# Editing a nanobody against UbiE_1

The target is the UbiE_1 protein: MLPQPPPSIEIEFTERCDREHARVCGDSRPPRLLQRLGAWRDARLVRHALKVAGEPGLVLDLACGSGRFWPVLAEHVNRVILASDHSQPMLDHARTHHPGTLLKRVKTFQGSAFSIGLSANAVDCIFCLELFRHVRCGEVRSILLREFHRVSRDTVIVSVSAGTPVEDEFRRAGFKILNYQEFLPGSRLRCVYVLRKRG

The starting nanobody, numbered sequentially rather than by an antibody scheme: EVQLVESGGGLVQAGGSLRLSCAASGFTLSDNLTYWYRQAPGKEREWVAAILFLGNTKYADSVKGRFTISRDNSKNTVYLQMNSLKPEDTAVYYCNVQYFPEGQPMSEYWGQGTQVTVSS

This is the structural model for those sequences.
């Protein structure tokens, strides 16, 4: 049995997402242009990462929160989305805030990213843009990467904060790096990696 | 309660065909994900094929073009048609379902397994 990571990091991430979501829902002002440009940029980055990953047909949105990436994940008509989060209330919230037509493409389940609860090679791609970048300890990142390697049969898409020395960690976990993109060119604050299993 | 019952295994000569069945009770297969896995003696269990709740299918490279997964919703049964069988296909084949009940934790269910033996 794999060691269980401390649940506090998933709890802290979920609580921050809950607070940020509550602020957004309470704001009656229309989105600002810069917020819309940022969302447009994020969607473009995700589309490119999915293309590099080979347009996976079955994607796990891990630690999905409110499901903010479900619309872009669902742009391909045949893509099926599994979505998990530690917080059942967050999953319930996400299901009430997306159109029914989108939700027909999505199955949600509560679960830990450190023990995903799916069998080996169950999905084409693991998509984890939020939780992974908040894991500061390399040993804990290794636990996640081993689980990602077990559950994905092909690719993984993650983001990292600037200055995190992750590339050797990816290679030691059995991945090759297909692509690297910065969220803001030249800033290096946050980056997206597309990984593929070497075996 | 959820049950998966596999059938259709047996002994077949190389180049032959078999059709495996996985009949489900207690839930609707079309709302869930169904997989076939296999395990040869002394080896780890390996994924073979999947059929998703929207009907799209996926295959391991080692079986692509030879095996076909399908679902008959009226019989609540998933099939694995195995053609051009090779001795390397000898294994116990398992049906696996990822079950997503509304408002409850996801559950994983396995069938009992059915033996496929491919002789030269």
């Amino acid at each position: 049995m794999l060691p269980q990571p401390p649940p506090s990091i998933e709890i802290e991430f979920t609580e921050r997402c809950d607070r940020e979501h509550a602020r957004v829902c309470g704001d009656s002002r229309p989105p600002r242009l810069l917020q819309r440009l940022g969302a447009w940029r994020d969607a473009r980055l995700v589309r490119h990462a999915l293309k590099v990953a080979g347009e996976p047909g079955l994607v796990l949105d891990l630690a999905c929160g409110s499901g903010r990436f479900w619309p872009v994940l669902a742009e391909h008509v045949n893509r099926v989305i599994l979505a998990s989060d530690h917080s059942q209330p967050m999953l319930d919230h996400a299901r009430t805030h997306h159109p029914g037509t989108l939700l027909k493409r999505v199955k949600t389940f509560q679960g830990s990213a450190f023990s995903i609860g799916l069998s080996a090679n169950a999905v084409d791609c693991i998509f984890c843009l939020e939780l992974f970048r908040h894991v500061r300890c390399g040993e804990v990142r290794s636990i996640l990467l081993r689980e990602f390697h077990r559950v994905s049969r092909d690719t993984v898409i993650v983001s990292v904060s600037a200055g995190t020395p992750v590339e050797d960690e990816f290679r030691r976990a059995g991945f090759k790096i297909l692509n690297y993109q910065e969220f803001l060119p030249g800033s290096r604050l946050r980056c997206v990696y597309v990984l593929r299993k070497r075996g | 309660e959820v049950q998966l019952v596999e059938s259709g295994g047996g002994l077949v000569q190389a180049g032959g065909s078999l059709r495996l069945s996985c009949a489900a009770s207690g839930f609707t297969l079309s709302d869930n994900l169904t997989y076939w896995y296999r395990q040869a003696p002394g080896k780890e269990r390996e994924w073979v094929a999947a059929i998703l709740f929207l009907g799209n299918t996926k295959y391991a490279d080692s079986v692509k073009g030879r095996f076909t997964i399908s679902r008959d919703n009226s019989k609540n049964t998933v099939y694995l048609q195995m053609n051009s069988l090779k001795p390397e296909d000898t294994a116990v084949y398992y049906c696996n379902v990822q079950y997503f009940p509304e408002g409850q934790p996801m559950s994983e269910y396995w069938g009992q397994g059915t033996q496929v033996t491919v002789s030269s």

All structures and outcomes here are predictions from a model, and none has been measured.

## Step 1

Q: Does L33M + F53L + N96V + F100L leave the nanobody's binding intact?

A: No, it is predicted to impair binding severely. In the starting design, binder L33 rests on target L82, while binder F53 covers target V80, R105 and K107. Binder F100 lies against target L82, K107 and F109, and binder N96 only grazes target S119.

The variant cannot be placed reliably on the target, so its contacts are unknown. Removing aromatic rings from this largely nonpolar strand surface may be costly, but no single edit can be blamed. The starting design remains the reference, the best design so far.

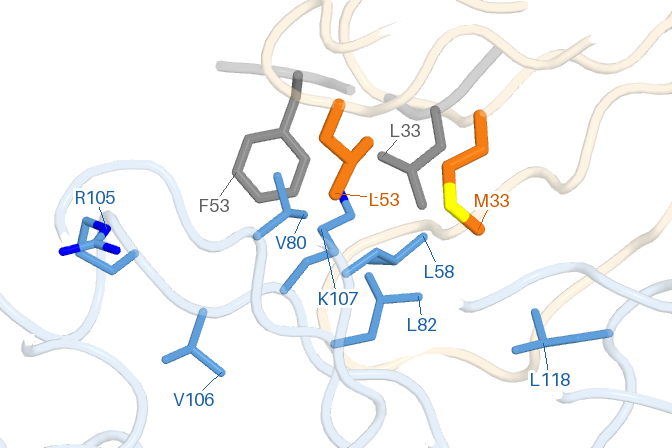
F53L and L33M near target L58, V80, L82, R105 and K107, with old side chains in gray, new ones in orange and target residues in blue. Only one of the repeated predictions is pictured each time, with dashes for its possible hydrogen bonds; a bond that most other predictions lack is treated as absent in the text.

## Step 2

Q: In which direction does Q104N shift affinity for the target?

A: Neither; predicted affinity is about unchanged. Binder Q104, in CDR3, has no lasting partner, and the shorter asparagine only brushes target T108 and F109. The salt bridge from binder E102 to target R95 disappears at no evident net cost. The edit is not kept.

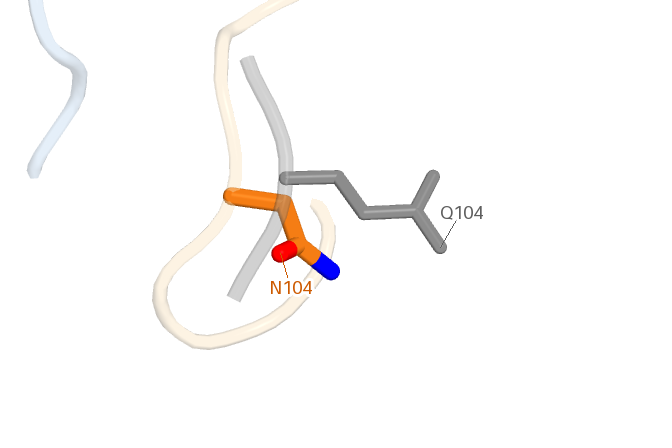
Q104N, with no target residue close enough to be drawn.

## Step 3

Q: Does K58T + F100W + M106W + E108H retain, exceed or fall short of the reference's binding?

A: It is predicted to fall short. In CDR2, threonine gives up binder K58's salt bridge to target D124. In CDR3, histidine loses binder E108's hydrogen bond to target S119. Binder W100 keeps target L82 and K107 but trades F109 for a hydrogen bond to the T108 backbone. Binder W106 covers the same residues as the methionine.

Binder Q98 and E102 also let go of target L118 and R95, respectively. The lost polar contacts may matter, though their effect cannot be separated from the rest. The reference stays.

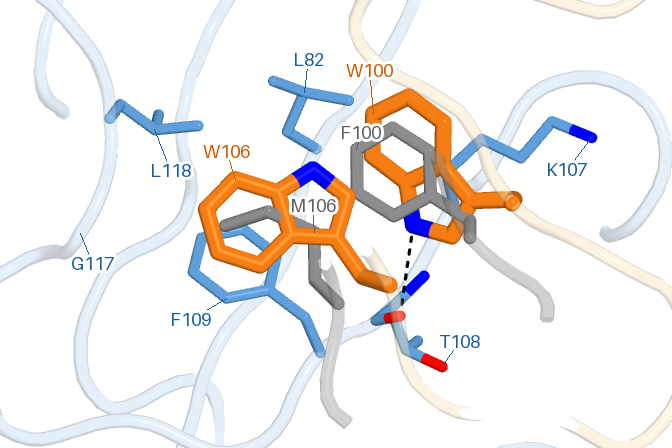
F100W and M106W beside target L82, K107, T108, F109, G117 and L118.

## Step 4

Q: Were the binder to carry N56P, how would it fare relative to the reference?

A: Likely worse. Binder N56, in CDR2, hydrogen-bonds to the backbone of target loop residue N78. Proline makes only glancing contact there, and binder W47 loses its packing against target N121. Proline cannot donate a hydrogen bond and also restricts the backbone, either of which could explain the result. N56 is retained.

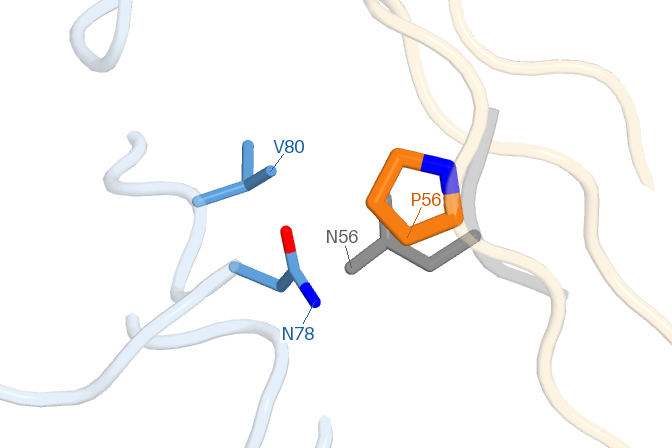
N56P beside target N78 and V80.

## Step 5

Q: Which word fits the binding of the M106W variant: stronger or weaker?

A: Neither; it is computed to be about equal. Methionine and tryptophan at this CDR3 position both lie against target F109, G117 and L118, so the site appears to accept extra bulk without rewarding it. This suggests that the drop in step 3 comes from the other edits or from their combination. M106 stays.

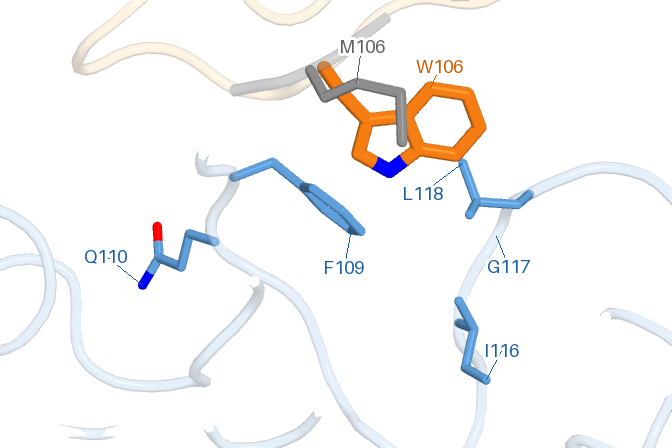
M106W beside target F109, Q110, I116, G117 and L118.

## Step 6

Q: Does Q98L leave binding intact?

A: Yes, and it is predicted to improve it. Binder Q98, in CDR3, already sits against target loop residue L118. Leucine keeps that partner and replaces a polar amide with hydrocarbon, probably a better match for a nonpolar neighbor. Binder L33 now also reaches target L58, while the salt bridge from binder E102 to target R95 is lost. The Q98L variant becomes the reference.

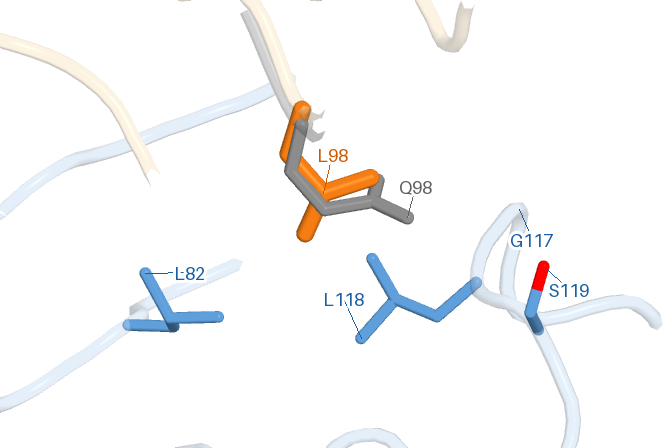
Q98L near target L82, G117, L118 and S119.

## Step 7

Q: In which direction does D31W + L52V + F53L + N96D shift affinity?

A: Downward; predicted affinity drops sharply. In the reference, the backbone of binder D31 hydrogen-bonds to target K107. Binder L52 and F53 together cover target L58, V80, R105 and K107, and binder N96 skims target S119.

The variant yields no trustworthy bound structure. Smaller CDR2 side chains or a new charge at position 96 could be responsible. Step 1 also carries F53L and also alters N96, so neither suspect is isolated. The edits are discarded.

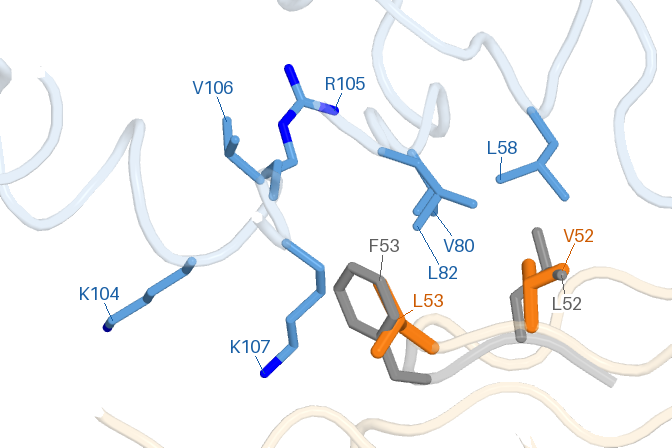
F53L and L52V near target L58, V80, L82, R105 and K107.

## Step 8

Q: Does L33N retain, exceed or fall short of the reference's binding?

A: It falls short in the prediction. Binder L33, in CDR1, nestles against target strand residues L58 and L82, whereas the polar asparagine hardly reaches them. Binder D31 gains a salt bridge to target K107, but in this design that apparently does not make up for the lost hydrophobic packing. L33 stays.

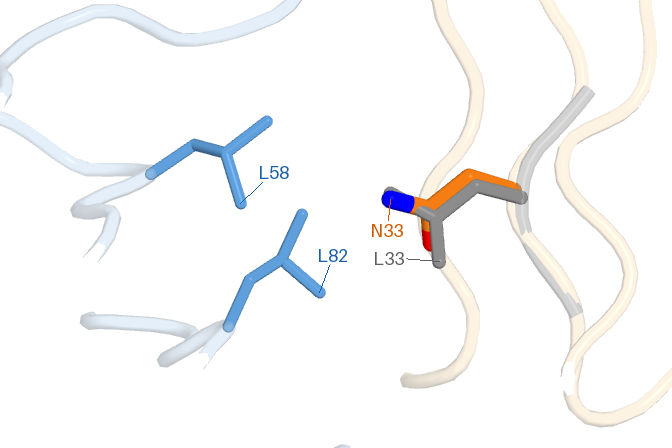
L33N beside target L58 and L82.

## Step 9

Q: Were the binder to carry G103N + Q104N + P105R + E108T, how would it fare?

A: Likely better than the reference. Before the edits, binder positions 103 to 105 in CDR3 make no stable contact. Now the backbone of binder N103 hydrogen-bonds to target Q88. Binder N104 settles between target helix residues Q88 and L91 and strand residues T108 and F109. It hydrogen-bonds to target D92 and T108 and pairs backbone to backbone with target Q110.

Binder R105 only grazes the target, and binder T108 lacks the glutamate's hydrogen bond to target S119. Since Q104N alone is neutral in step 2, the accompanying changes may reshape the loop so that the asparagine can engage. All four edits enter the new reference.

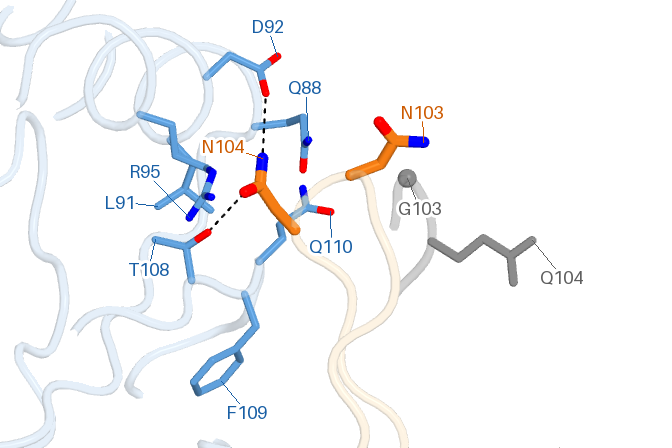
Q104N and G103N, with the old binder laid onto the new pose, near target Q88, L91, D92, T108, F109 and Q110.

## Step 10

Q: With L33N made in this reference, is binding stronger or weaker?

A: Neither; modelled binding is about equal. As in step 8, close packing against target L58 and L82 fades to a light touch, and here binder N103 also loses its bond to target Q88. These contacts do not explain the milder outcome. Perhaps the more engaged CDR3 makes the binder less dependent on L33. The edit is not kept.

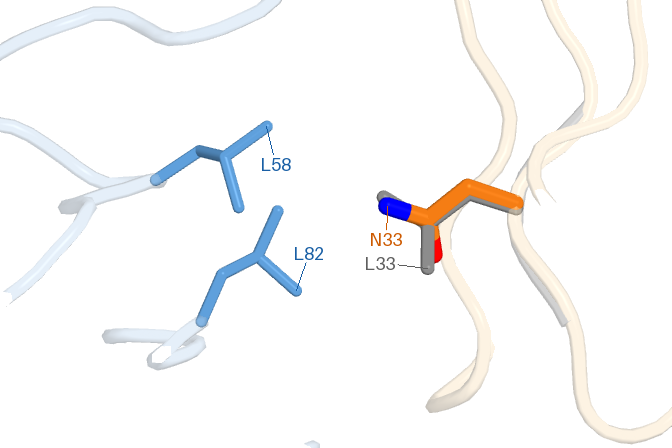
L33N with target L58 and L82.

## Step 11

Q: Does L33Y + Y35T + K58Q + T108L leave binding intact?

A: No, predicted binding is greatly impaired. Binder Y35, in CDR1, lies against target A122 and hydrogen-bonds to its backbone, while the short threonine has no steady contact. Binder Y33 picks up a bond to that backbone and keeps target L58, but loses L82. Binder Q58 replaces the salt bridge to target D124 with a hydrogen bond, and binder position 108 remains marginal.

In CDR3, binder N103 loses its bond to target Q88, and binder N104 parts from target L91 and D92. The damage may be shared among several edits. None is carried forward.

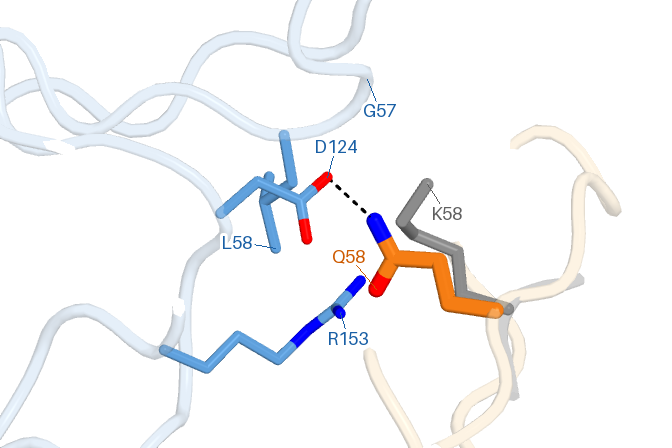
K58Q near target G57, L58, D124 and R153.

## Step 12

Q: In which direction does F100Y shift affinity?

A: Downward; affinity is expected to drop. Binder F100 spans target L82, K107 and F109, but tyrosine keeps only K107. Its hydroxyl may suit this nonpolar patch poorly and displace the loop. Binder N103 exchanges its bond to target Q88 for bonds to target K107 and T108, and binder N104 stops packing against target Q88 and L91. Binder W47 gains contact with target N121, but the gains seem not to compensate. F100 stays.

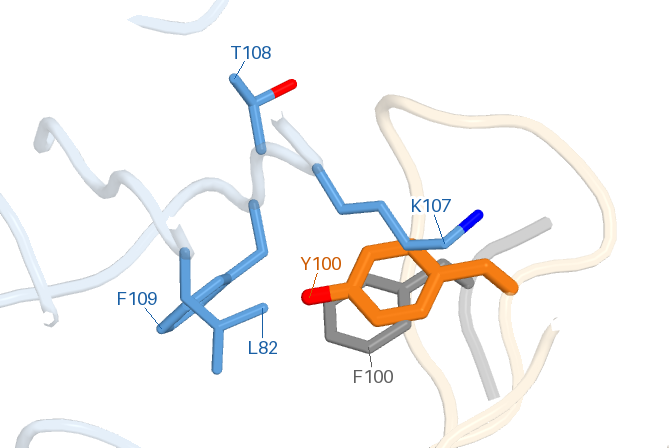
F100Y beside target L82, K107, T108 and F109.

## Step 13

Q: Does S30E retain, exceed or fall short of the reference's binding?

A: It is predicted to retain it. Neither serine nor glutamate at this CDR1 position holds a contact with the target, so the added charge probably has little to act on. The reference is unchanged.

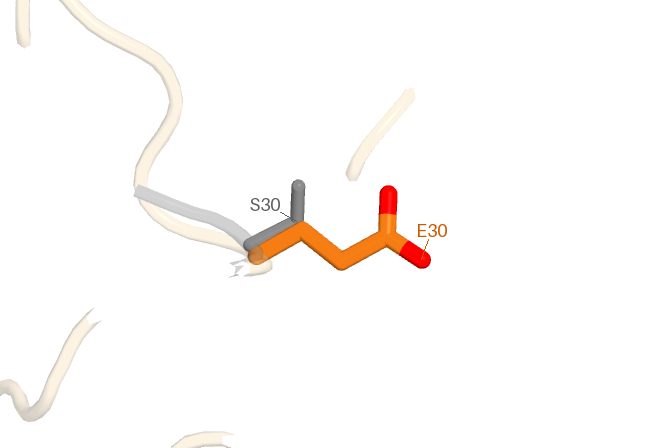
S30E, with no target residue near enough to be drawn.

## Step 14

Q: Were the binder to carry D31F + L52V + N56H + R105P, how would it fare?

A: Likely worse than the reference. Binder F31 preserves the backbone bond to target K107. In CDR2, the smaller V52 keeps target L58 but loses V80, and binder H56 lacks the asparagine's bond to target N78. Binder P105 gives up the arginine's faint contact, while binder N103 and N104 both lose their hold on target Q88.

New packing of binder W47 with target N121, and of binder K58 with target R153, seems insufficient to offset the losses in CDR2 and CDR3. The edits are dropped.

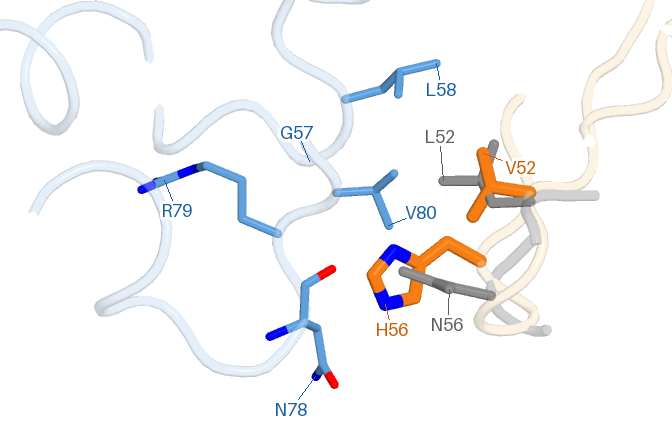
N56H and L52V near target G57, L58, N78, R79 and V80.

## Step 15

Q: Which word fits the binding of the D31N variant: stronger or weaker?

A: Neither; it is predicted to be about equal. Binder residue 31 bonds to target K107 through its backbone, which asparagine preserves, so the negative charge appears dispensable. Binder K58 also no longer sits close to the like-charged target R153, with no clear benefit. D31 stays.

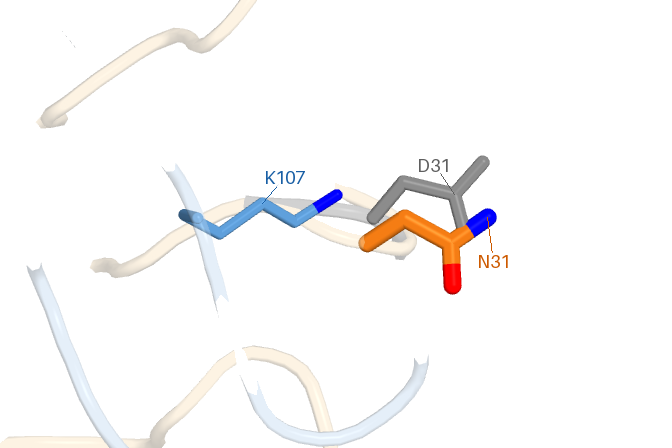
D31N beside target K107.

## The overall best design

The best design comes from step 9 and carries Q98L + G103N + Q104N + P105R + E108T. It is predicted to bind far better than the starting nanobody, with a confidently modelled interface.

Its sequence: EVQLVESGGGLVQAGGSLRLSCAASGFTLSDNLTYWYRQAPGKEREWVAAILFLGNTKYADSVKGRFTISRDNSKNTVYLQMNSLKPEDTAVYYCNVLYFPENNRMSTYWGQGTQVTVSS

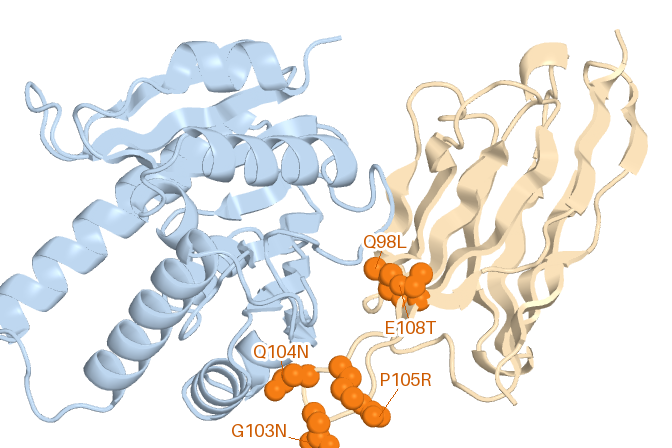
The whole final complex, with the target in pale blue, the binder in pale orange and side chains that differ from the start as orange spheres.

## What UbiE_1 wants from a binder

The predictions favor nonpolar cover for target L58, V80, L82, F109 and L118. The clearest evidence is at binder position 98, where leucine beats glutamine, and 100, where phenylalanine beats tyrosine. Leucine at binder 33 matters before CDR3 is remodelled and less so afterward, and 106 accepts methionine or tryptophan. Binder L52, F53 and L54 complete the cover, though none is tested alone.

Around this patch, they favor well-placed polar groups. Binder N56 bonds to the backbone of target N78, and binder Y35 and Y37 to those of target A122 and A120. Binder K58 pairs with target D124. Of these, only N56 is tested singly. Binder N104 links the target's helix and strand in the company of binder N103, R105 and T108, so these are best kept as a set.

The predictions argue against proline at binder 56, tyrosine at 100, and combined edits that shrink Y35, L52 or F53. Changing the charge at binder 30 or 31, as in S30E and D31N, appears tolerated but brings no predicted gain.